# Nanobody variants against a phytocyanin domain

A tryptophan lies in a loop of this site, near hydrophobic strand residues and a scattering of charged side chains. The site belongs to a phytocyanin domain-containing protein from Oryzinae, and the binder is a nanobody. Every structure and every statement about binding here comes from computational prediction, not measurement.

Target sequence: MGVMGWPNYKPFRAGDVLLFKYKAGQHNVVVMRDPVAYSLCRQFPPNATTYSSGDDRVTLAHGMTFFLCNVSDHCTNGMMMVVTAS

Starting nanobody: QVQLQESGGGLVQAGGSLRLSCAASGHTFSLKVMGWFRQAPGKEREFVGAIWLSDGSTSYADSVKDRFTISRDNAKNTVYLEMNNLKPEDTAVYYCAATENEIIVLRGGGYFDYWGQGTQVTVSS

Folding the sequences together gives this model.
Amino acid sequence: MGVMGWPNYKPFRAGDVLLFKYKAGQHNVVVMRDPVAYSLCRQFPPNATTYSSGDDRVTLAHGMTFFLCNVSDHCTNGMMMVVTAS
Amino acid sequence: QVQLQESGGGLVQAGGSLRLSCAASGHTFSLKVMGWFRQAPGKEREFVGAIWLSDGSTSYADSVKDRFTISRDNAKNTVYLEMNNLKPEDTAVYYCAATENEIIVLRGGGYFDYWGQGTQVTVSS
């Protein structure tokens, strides 16, 4: 996960599926709807979903979805992103 | 700035095999992922599979997982889709696509930066 900020000329829609491919054990994908928890990198709401398979497929809901890696210091080093789907 | 050219499509009987090629040219050093999508008449374009150019790892749609294989040559300018045990429902126009992003969008397909013209694959029963 090295991409922050996607091109906006092709906006996401609810139902789009993102594929996160990485070596299992080196990263994970934490998915949440809370911008405050996302900005803190460390404290996730109980309903945040964590994927760790290395081939994670996440369907976008309407609105903002926040993604981060909580392995080591990866989130504080910028391994995080926000996606808005209409 | 990047051009993609598919080849290898055609007519094949069910149970048969076919190998598609996608040659990339132009400013290819920035590419991170190359992949394949397909579109049958009257259906939305769907993800088939992709290869990450940094390490050669692959991912596939569930419908083709045990039958299709993506590979690349040593120069990394050409990727292949080897299709085995073909079924009539595999009939579609197959598109090669490429992107500079490491995270890809499966449904919708809209975030691949470059697309080929497509090659027809027809599987007869």

Numbering is sequential along each chain and follows no antibody scheme. At the start, the binder's CDR3 loop pairs backbone to backbone with the target strand at Val17 and Leu19, while CDR2 meets target Lys21, Asp55 and Arg57. Each variant carries swaps in the binder and is compared with the reference, the best design so far.

## CDR3 along the target strand

What do p.Leu106Val/p.Gly109Arg, both in CDR3, do to the starting design?

Result: Predicted binding is improved, and this variant becomes the reference. Binder Val106 keeps the backbone bond to target Val17 and the packing on Val17 and Leu19, but no longer reaches Arg57. Where glycine had no steady contact, binder Arg109 lies against target Arg13 despite their like charges, and its backbone bonds to target Asp16. Either swap could be responsible.

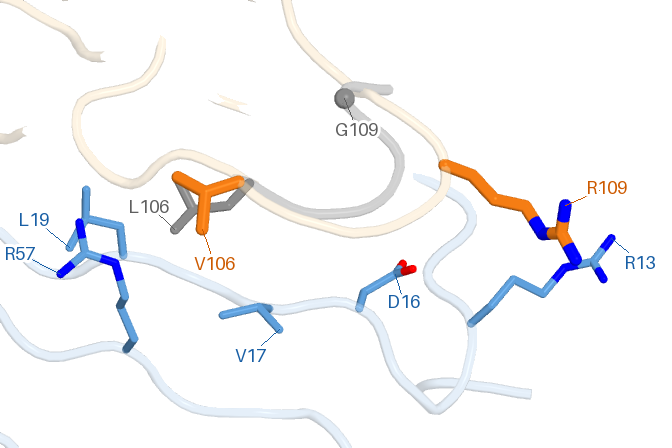
p.Leu106Val/p.Gly109Arg with target Arg13, Asp16, Val17, Leu19 and Arg57; old side chains are gray, new ones orange and target residues blue. In every panel, a dashed line is a polar contact in that particular model; only those that persist from model to model count as bonds in the text.

How does p.Ile103Leu/p.Tyr111Arg compare?

Result: By the model, it is less likely to bind. Binder Leu103 retains target Leu18, Phe20 and Met81 but loses Val3. Binder Arg111 still bonds to the backbone of target Pro11, without the ring's packing on Lys10, Pro11 and Phe12. Either loss may matter.

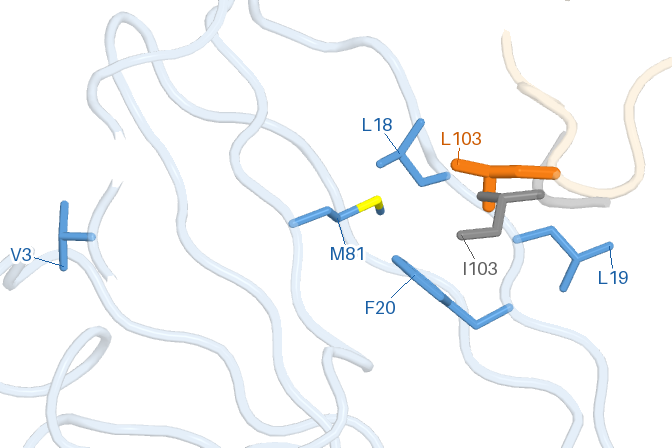
p.Ile103Leu with target Val3, Leu18, Phe20 and Met81.

What follows from p.Ser59Arg/p.Ile103Phe, in CDR2 and CDR3?

Result: Predicted binding is greatly reduced, and the model cannot place the binder reliably. Binder Ser59 had hydrogen-bonded to target Asp55 and Arg57, where an arginine might be crowded or repelled. Phenylalanine may also be too bulky for the hydrophobic patch that held binder Ile103.

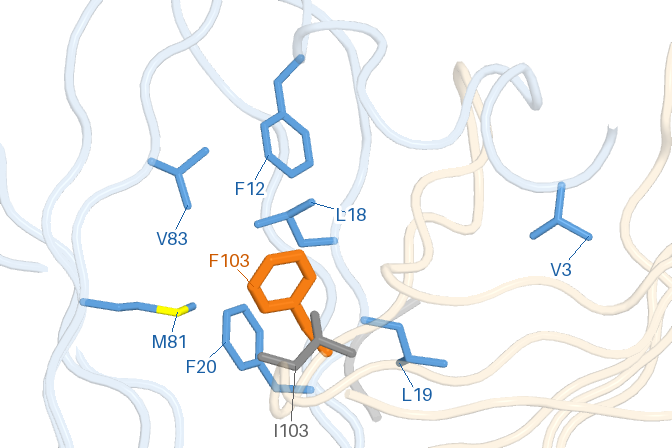
p.Ile103Phe with target Val3, Leu18, Phe20 and Met81.

What about p.Ile104Val/p.Val106Tyr, in the strand-pairing stretch?

Result: The variant is far less likely to bind, by the model. Both positions keep their backbone bonds and packing at target Val17 and Leu19, and binder Asp62 even gains a salt bridge to target Arg57. The contacts do not explain the drop.

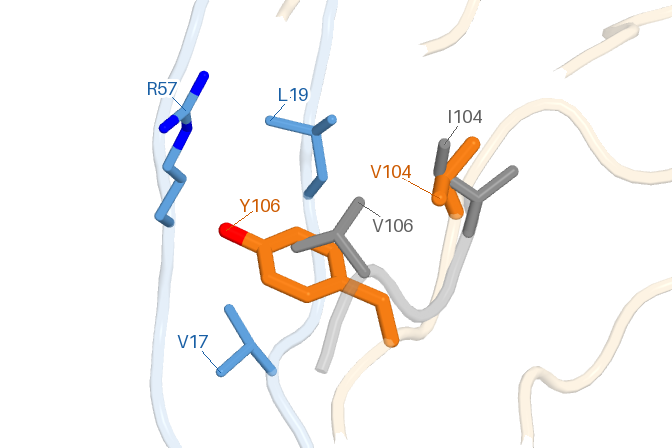
p.Ile104Val/p.Val106Tyr with target Val17, Leu19 and Arg57.

What is the effect of p.Arg107Lys/p.Arg109Pro, further along CDR3?

Result: Predicted binding is essentially unchanged, so the reference stays. Binder Lys107 repeats arginine's backbone bond and packing at target Val17. Binder Pro109 loses target Arg13 and only grazes Asp16, suggesting that the contacts of Arg109 are dispensable.

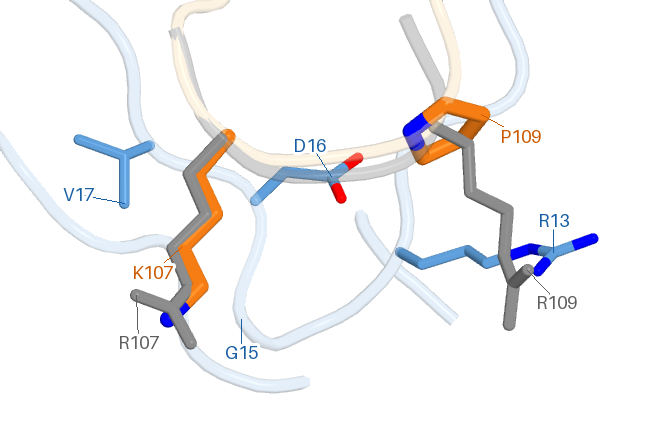
p.Arg107Lys/p.Arg109Pro with target Arg13, Asp16 and Val17.

How does the model judge p.Val106Ala/p.Gly108His?

Result: Predicted binding is sharply reduced, with no trustworthy pose. Alanine offers less surface than binder Val106 did to target Val17 and Leu19. Binder Gly108, which only brushed target Asp16, may allow a backbone shape that histidine resists.

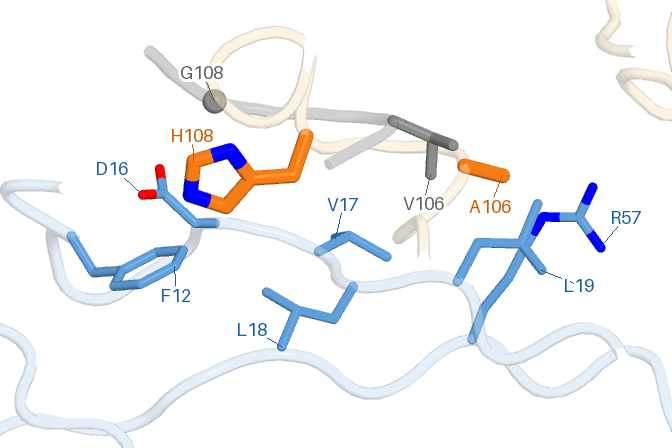
p.Val106Ala/p.Gly108His laid onto the earlier pose, with target Asp16, Val17 and Leu19.

What happens with p.Ile103Lys/p.Arg109Tyr?

Result: Binding is much less likely, by the model, which settles on no dependable arrangement. Lysine would bring a charge among target Leu18, Phe20 and Met81, a plausible penalty. Tyrosine also replaces the binder arginine beside target Arg13, so the cause is not isolated.

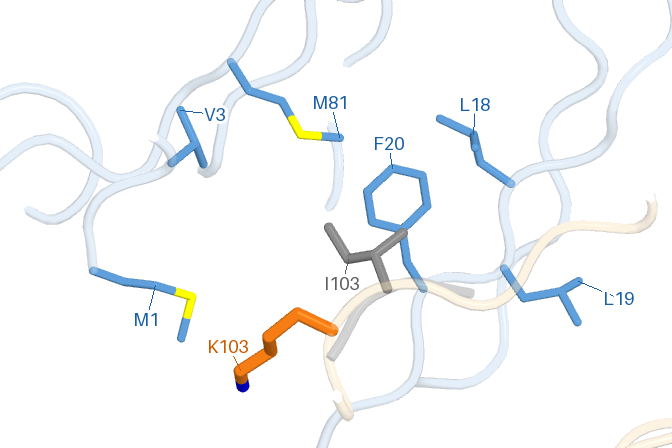
p.Ile103Lys with target Leu18, Phe20 and Met81.

## CDR2 and the far end of CDR3

Where does p.Thr58Leu/p.Arg109Gln leave the design?

Result: Predicted binding is about the same, and the reference is retained. Binder position 58 bonds to target Lys21 through its backbone, which leucine does equally well. Binder Gln109 still rests on target Arg13, shedding both the like charge and the bond to target Asp16.

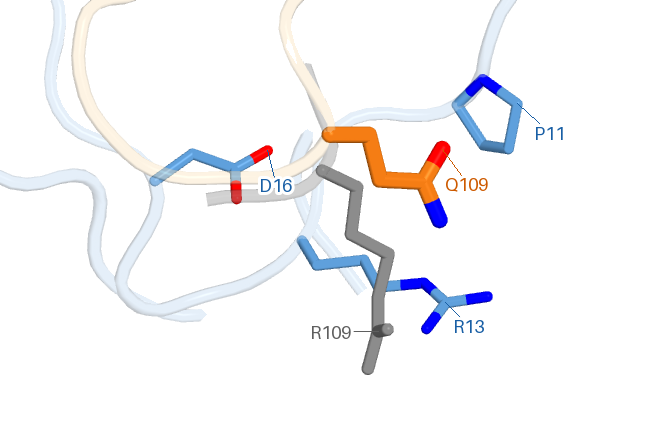
p.Arg109Gln with target Pro11, Arg13 and Asp16.

What comes of p.Ser57Leu/p.Tyr111Gly?

Result: The model finds this variant more likely to bind, and it becomes the reference. Serine scarcely reached target Lys21, whereas binder Leu57 packs against Lys21, Tyr22 and Lys23. Binder Phe47, in the framework, also gains target Leu19. These additions may outweigh the loss at binder position 111, where glycine gives up target Pro11 and Phe12 and only skims Lys10.

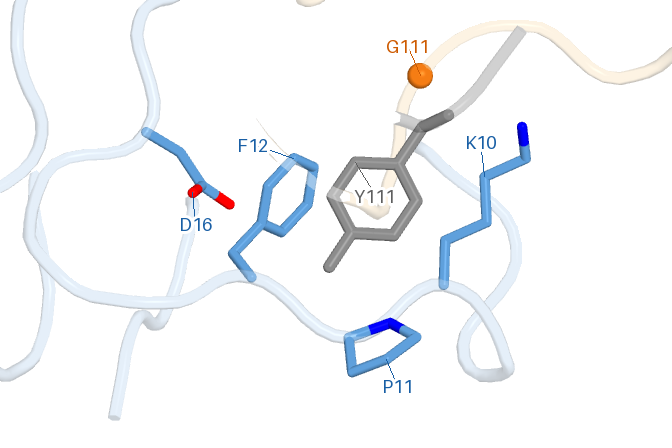
p.Tyr111Gly with target Lys10, Pro11 and Phe12.

How does p.Ser59Ala/p.Gly111Tyr fare?

Result: Predicted binding is roughly unchanged, and neither swap is kept. Binder Tyr111 covers target Lys10, Pro11, Phe12 and Asp16 and adds hydrogen bonds. Binder Ala59 cannot make serine's bonds to target Asp55 and Arg57, and binder Phe47 and Val105 lose some packing. Gains and losses may cancel, or both may be small.

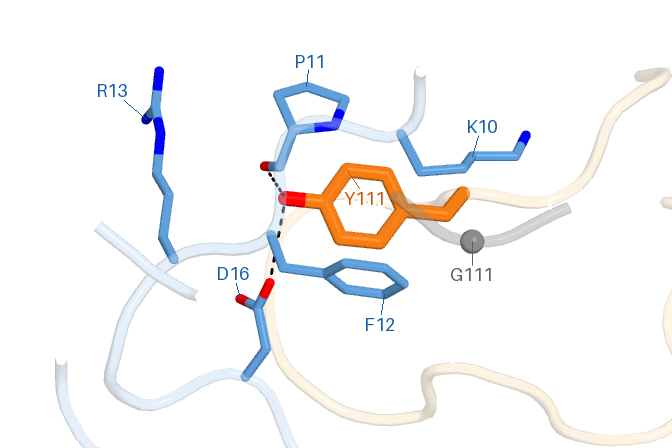
p.Gly111Tyr with target Lys10, Pro11, Phe12 and Asp16.

And p.Thr58Ser/p.Ser59Ala, both in CDR2?

Result: By the model, binding is about as likely as for the reference, which stays. Binder Ser58 preserves the backbone bond to target Lys21. Binder Ala59 again forfeits the bonds to target Asp55 and Arg57, so these appear to contribute little.

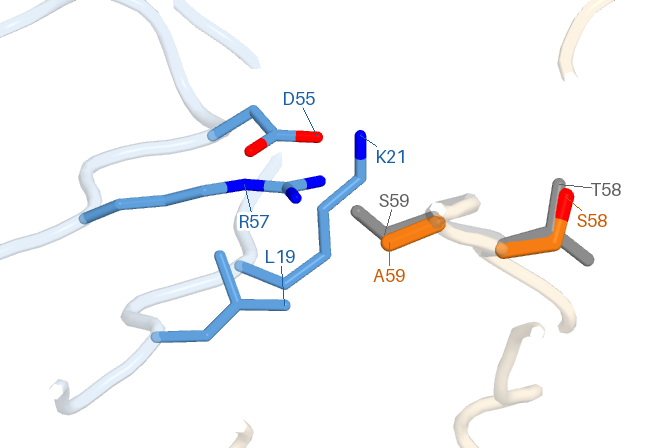
p.Thr58Ser/p.Ser59Ala with target Lys21, Asp55 and Arg57.

What does p.Gly111Tyr/p.Asp113Trp do at the end of CDR3?

Result: Predicted binding is improved, making this the new reference. Binder Tyr111 packs on target Lys10 and Pro11 and bonds to the Pro11 backbone, while binder Phe112 gains target Phe12. Binder Trp113 gives up aspartate's salt bridge to target Lys10 and has no steady contact. Since restoring tyrosine alongside p.Ser59Ala brought no gain, tryptophan may help indirectly, perhaps by shaping the loop.

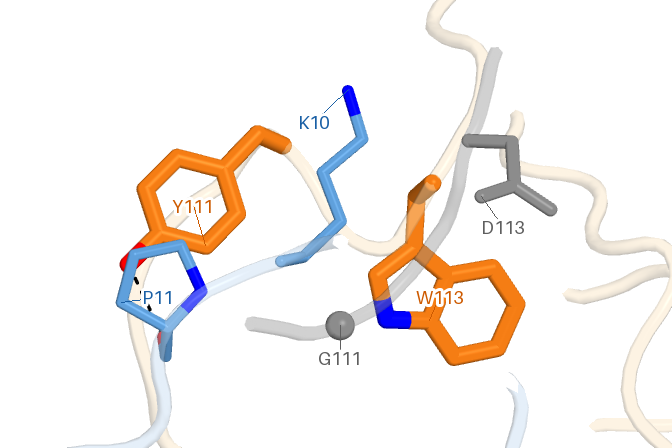
p.Gly111Tyr/p.Asp113Trp with target Lys10 and Pro11, the old binder laid onto the new pose.

## The hydrophobic patch and its surroundings

What is the outcome of p.Ile103Tyr/p.Ile104Leu?

Result: Predicted binding is greatly reduced. Binder Tyr103 keeps target Phe20 and Met81 but trades Trp6 and Leu18 for Phe12, and binder Asn101 loses Trp6 too. Binder Leu104 holds target Leu19 as before. The ring may fit poorly, although leucine, lacking isoleucine's beta branch, may also favor the strand less.

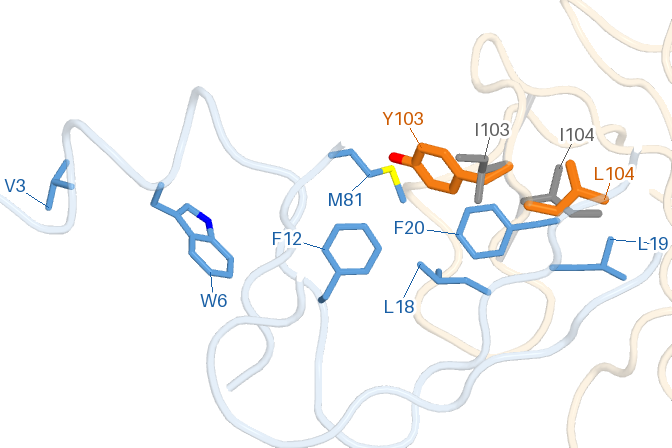
p.Ile103Tyr/p.Ile104Leu with target Trp6, Phe12, Leu18, Leu19, Phe20 and Met81.

How does the design respond to p.Leu57Gly/p.Arg109Tyr?

Result: It is far less likely to bind, by the model, and its pose changes. Binder Gly57 loses leucine's packing on target Lys21 and Tyr22. Binder Tyr109 leaves target Arg13 and bonds to the backbone of Asn8. With the whole binder repositioned, neither swap can be singled out.

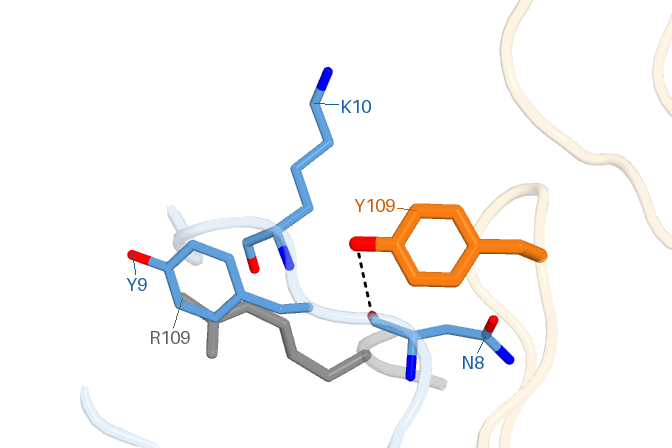
p.Arg109Tyr with target Asn8, Tyr9 and Lys10, the old binder laid onto the new pose.

What about p.Gly108Leu/p.Tyr111Ile?

Result: Predicted binding is strongly reduced, and the nanobody docks differently. Binder Leu108 lies on target Phe12 and Met81, whereas glycine sat near Asp16. Binder Ile111 has no lasting contact in place of tyrosine's with target Lys10 and Pro11. Since glycine was tolerated at 111, the swap at 108 is the likelier cause, though this is untested.

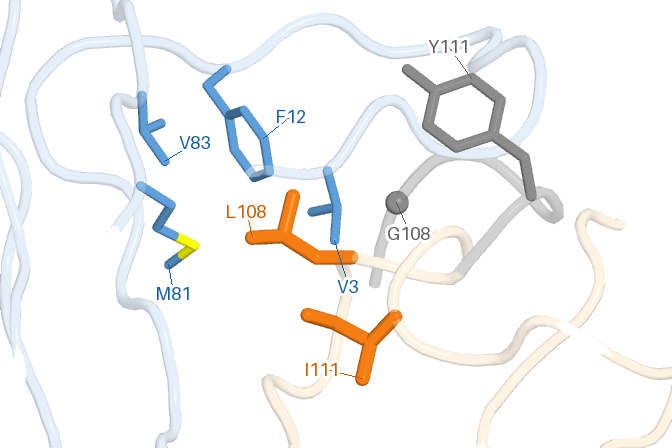
p.Gly108Leu/p.Tyr111Ile with target Phe12 and Met81, the old binder laid onto the new pose.

## The charged flanks

What do the charge swaps p.Ser59Glu/p.Glu102Lys bring?

Result: By the model, binding becomes much less likely. Binder Glu59 forms salt bridges with target Lys21 and Arg57 but sits near the like-charged Asp55, and binder Tyr60 loses its backbone bond to target Arg57. Binder position 102 makes only glancing contact before and after. Repulsion and crowding at 59 may outweigh the bridges, though a lysine effect is not excluded.

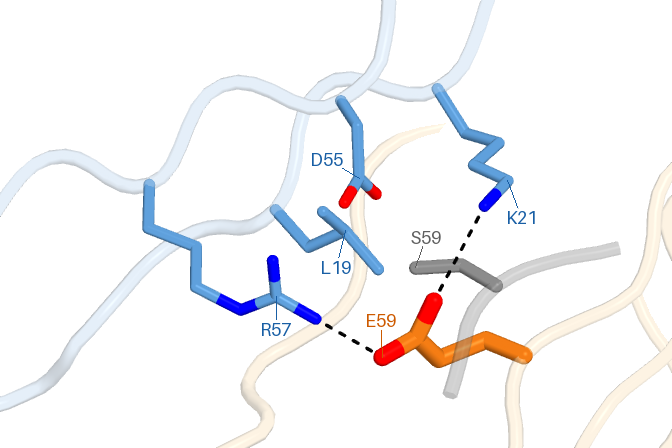
p.Ser59Glu with target Leu19, Lys21, Asp55 and Arg57.

How does p.Tyr111Phe/p.Phe112Leu compare?

Result: Predicted binding is reduced. Without the hydroxyl, binder Phe111 loses the bond to the target Pro11 backbone, and it packs on Pro11 but no longer on Lys10. Binder Leu112 keeps target Lys10 and Phe12 and adds Trp6. The lost bond or the lost ring at 112 could be responsible.

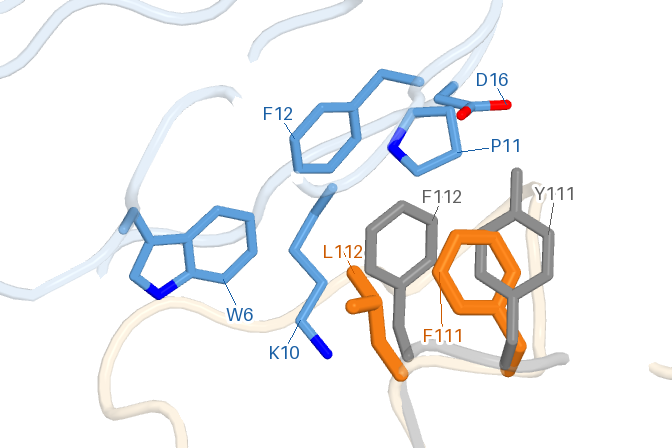
p.Tyr111Phe/p.Phe112Leu with target Trp6, Lys10, Pro11 and Phe12.

What follows from p.Gly108Pro/p.Arg109Gly?

Result: The model rates this variant less likely to bind. Binder Pro108 grazes target Asp16 as glycine did, binder Gly109 loses target Arg13, and binder Phe112 loses target Phe12. Because Arg109 proved replaceable earlier, altered loop geometry is a reasonable inference.

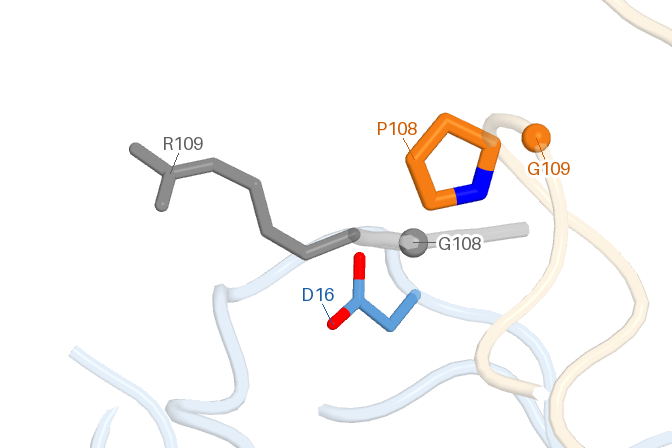
p.Gly108Pro/p.Arg109Gly with target Asp16, the old binder laid onto the new pose.

## What this target wants from a binder

The best design carries p.Ser57Leu/p.Leu106Val/p.Gly109Arg/p.Asp113Trp, with Tyr111 restored. Its predicted binding is greatly improved over the start, and its interface is modelled with confidence.

Final nanobody: QVQLQESGGGLVQAGGSLRLSCAASGHTFSLKVMGWFRQAPGKEREFVGAIWLSDGLTSYADSVKDRFTISRDNAKNTVYLEMNNLKPEDTAVYYCAATENEIIVVRGRGYFWYWGQGTQVTVSS

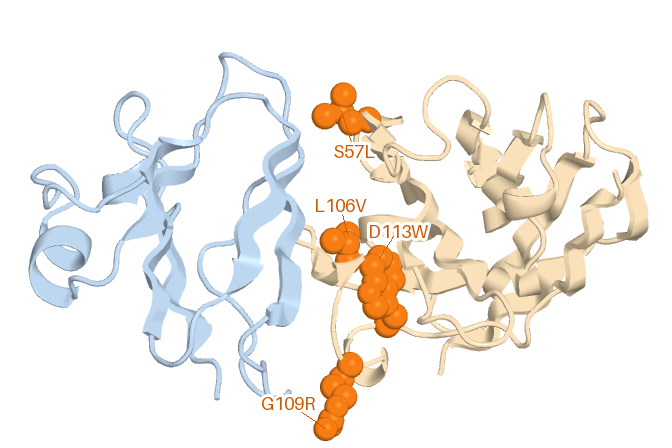
The final complex, with the target pale blue, the binder pale orange and side chains that differ from the start as orange spheres.

The predictions favor a CDR3 that pairs with the target strand through binder positions 104, 106 and 107, with beta-branched Ile104 and Val106 covering target Leu19 and Val17. Binder Ile103 suits the patch of target Trp6, Leu18, Phe20 and Met81. Every variant replacing it or Gly108 fares worse, though each carries a second swap.

On the flanks, the predictions favor binder Leu57 against target Lys21 and Tyr22, a small neutral residue at binder position 59, and binder Tyr111 and Phe112 over target Lys10 to Phe12. Binder Trp113 accompanies a gain that direct contacts do not explain. Binder positions 58, 107 and 109 tolerate some variety.

The predictions argue against rings or charge at binder position 103, long charged side chains at 59, alanine or tyrosine at 106, tyrosine at 109, and anything tried in place of glycine at 108.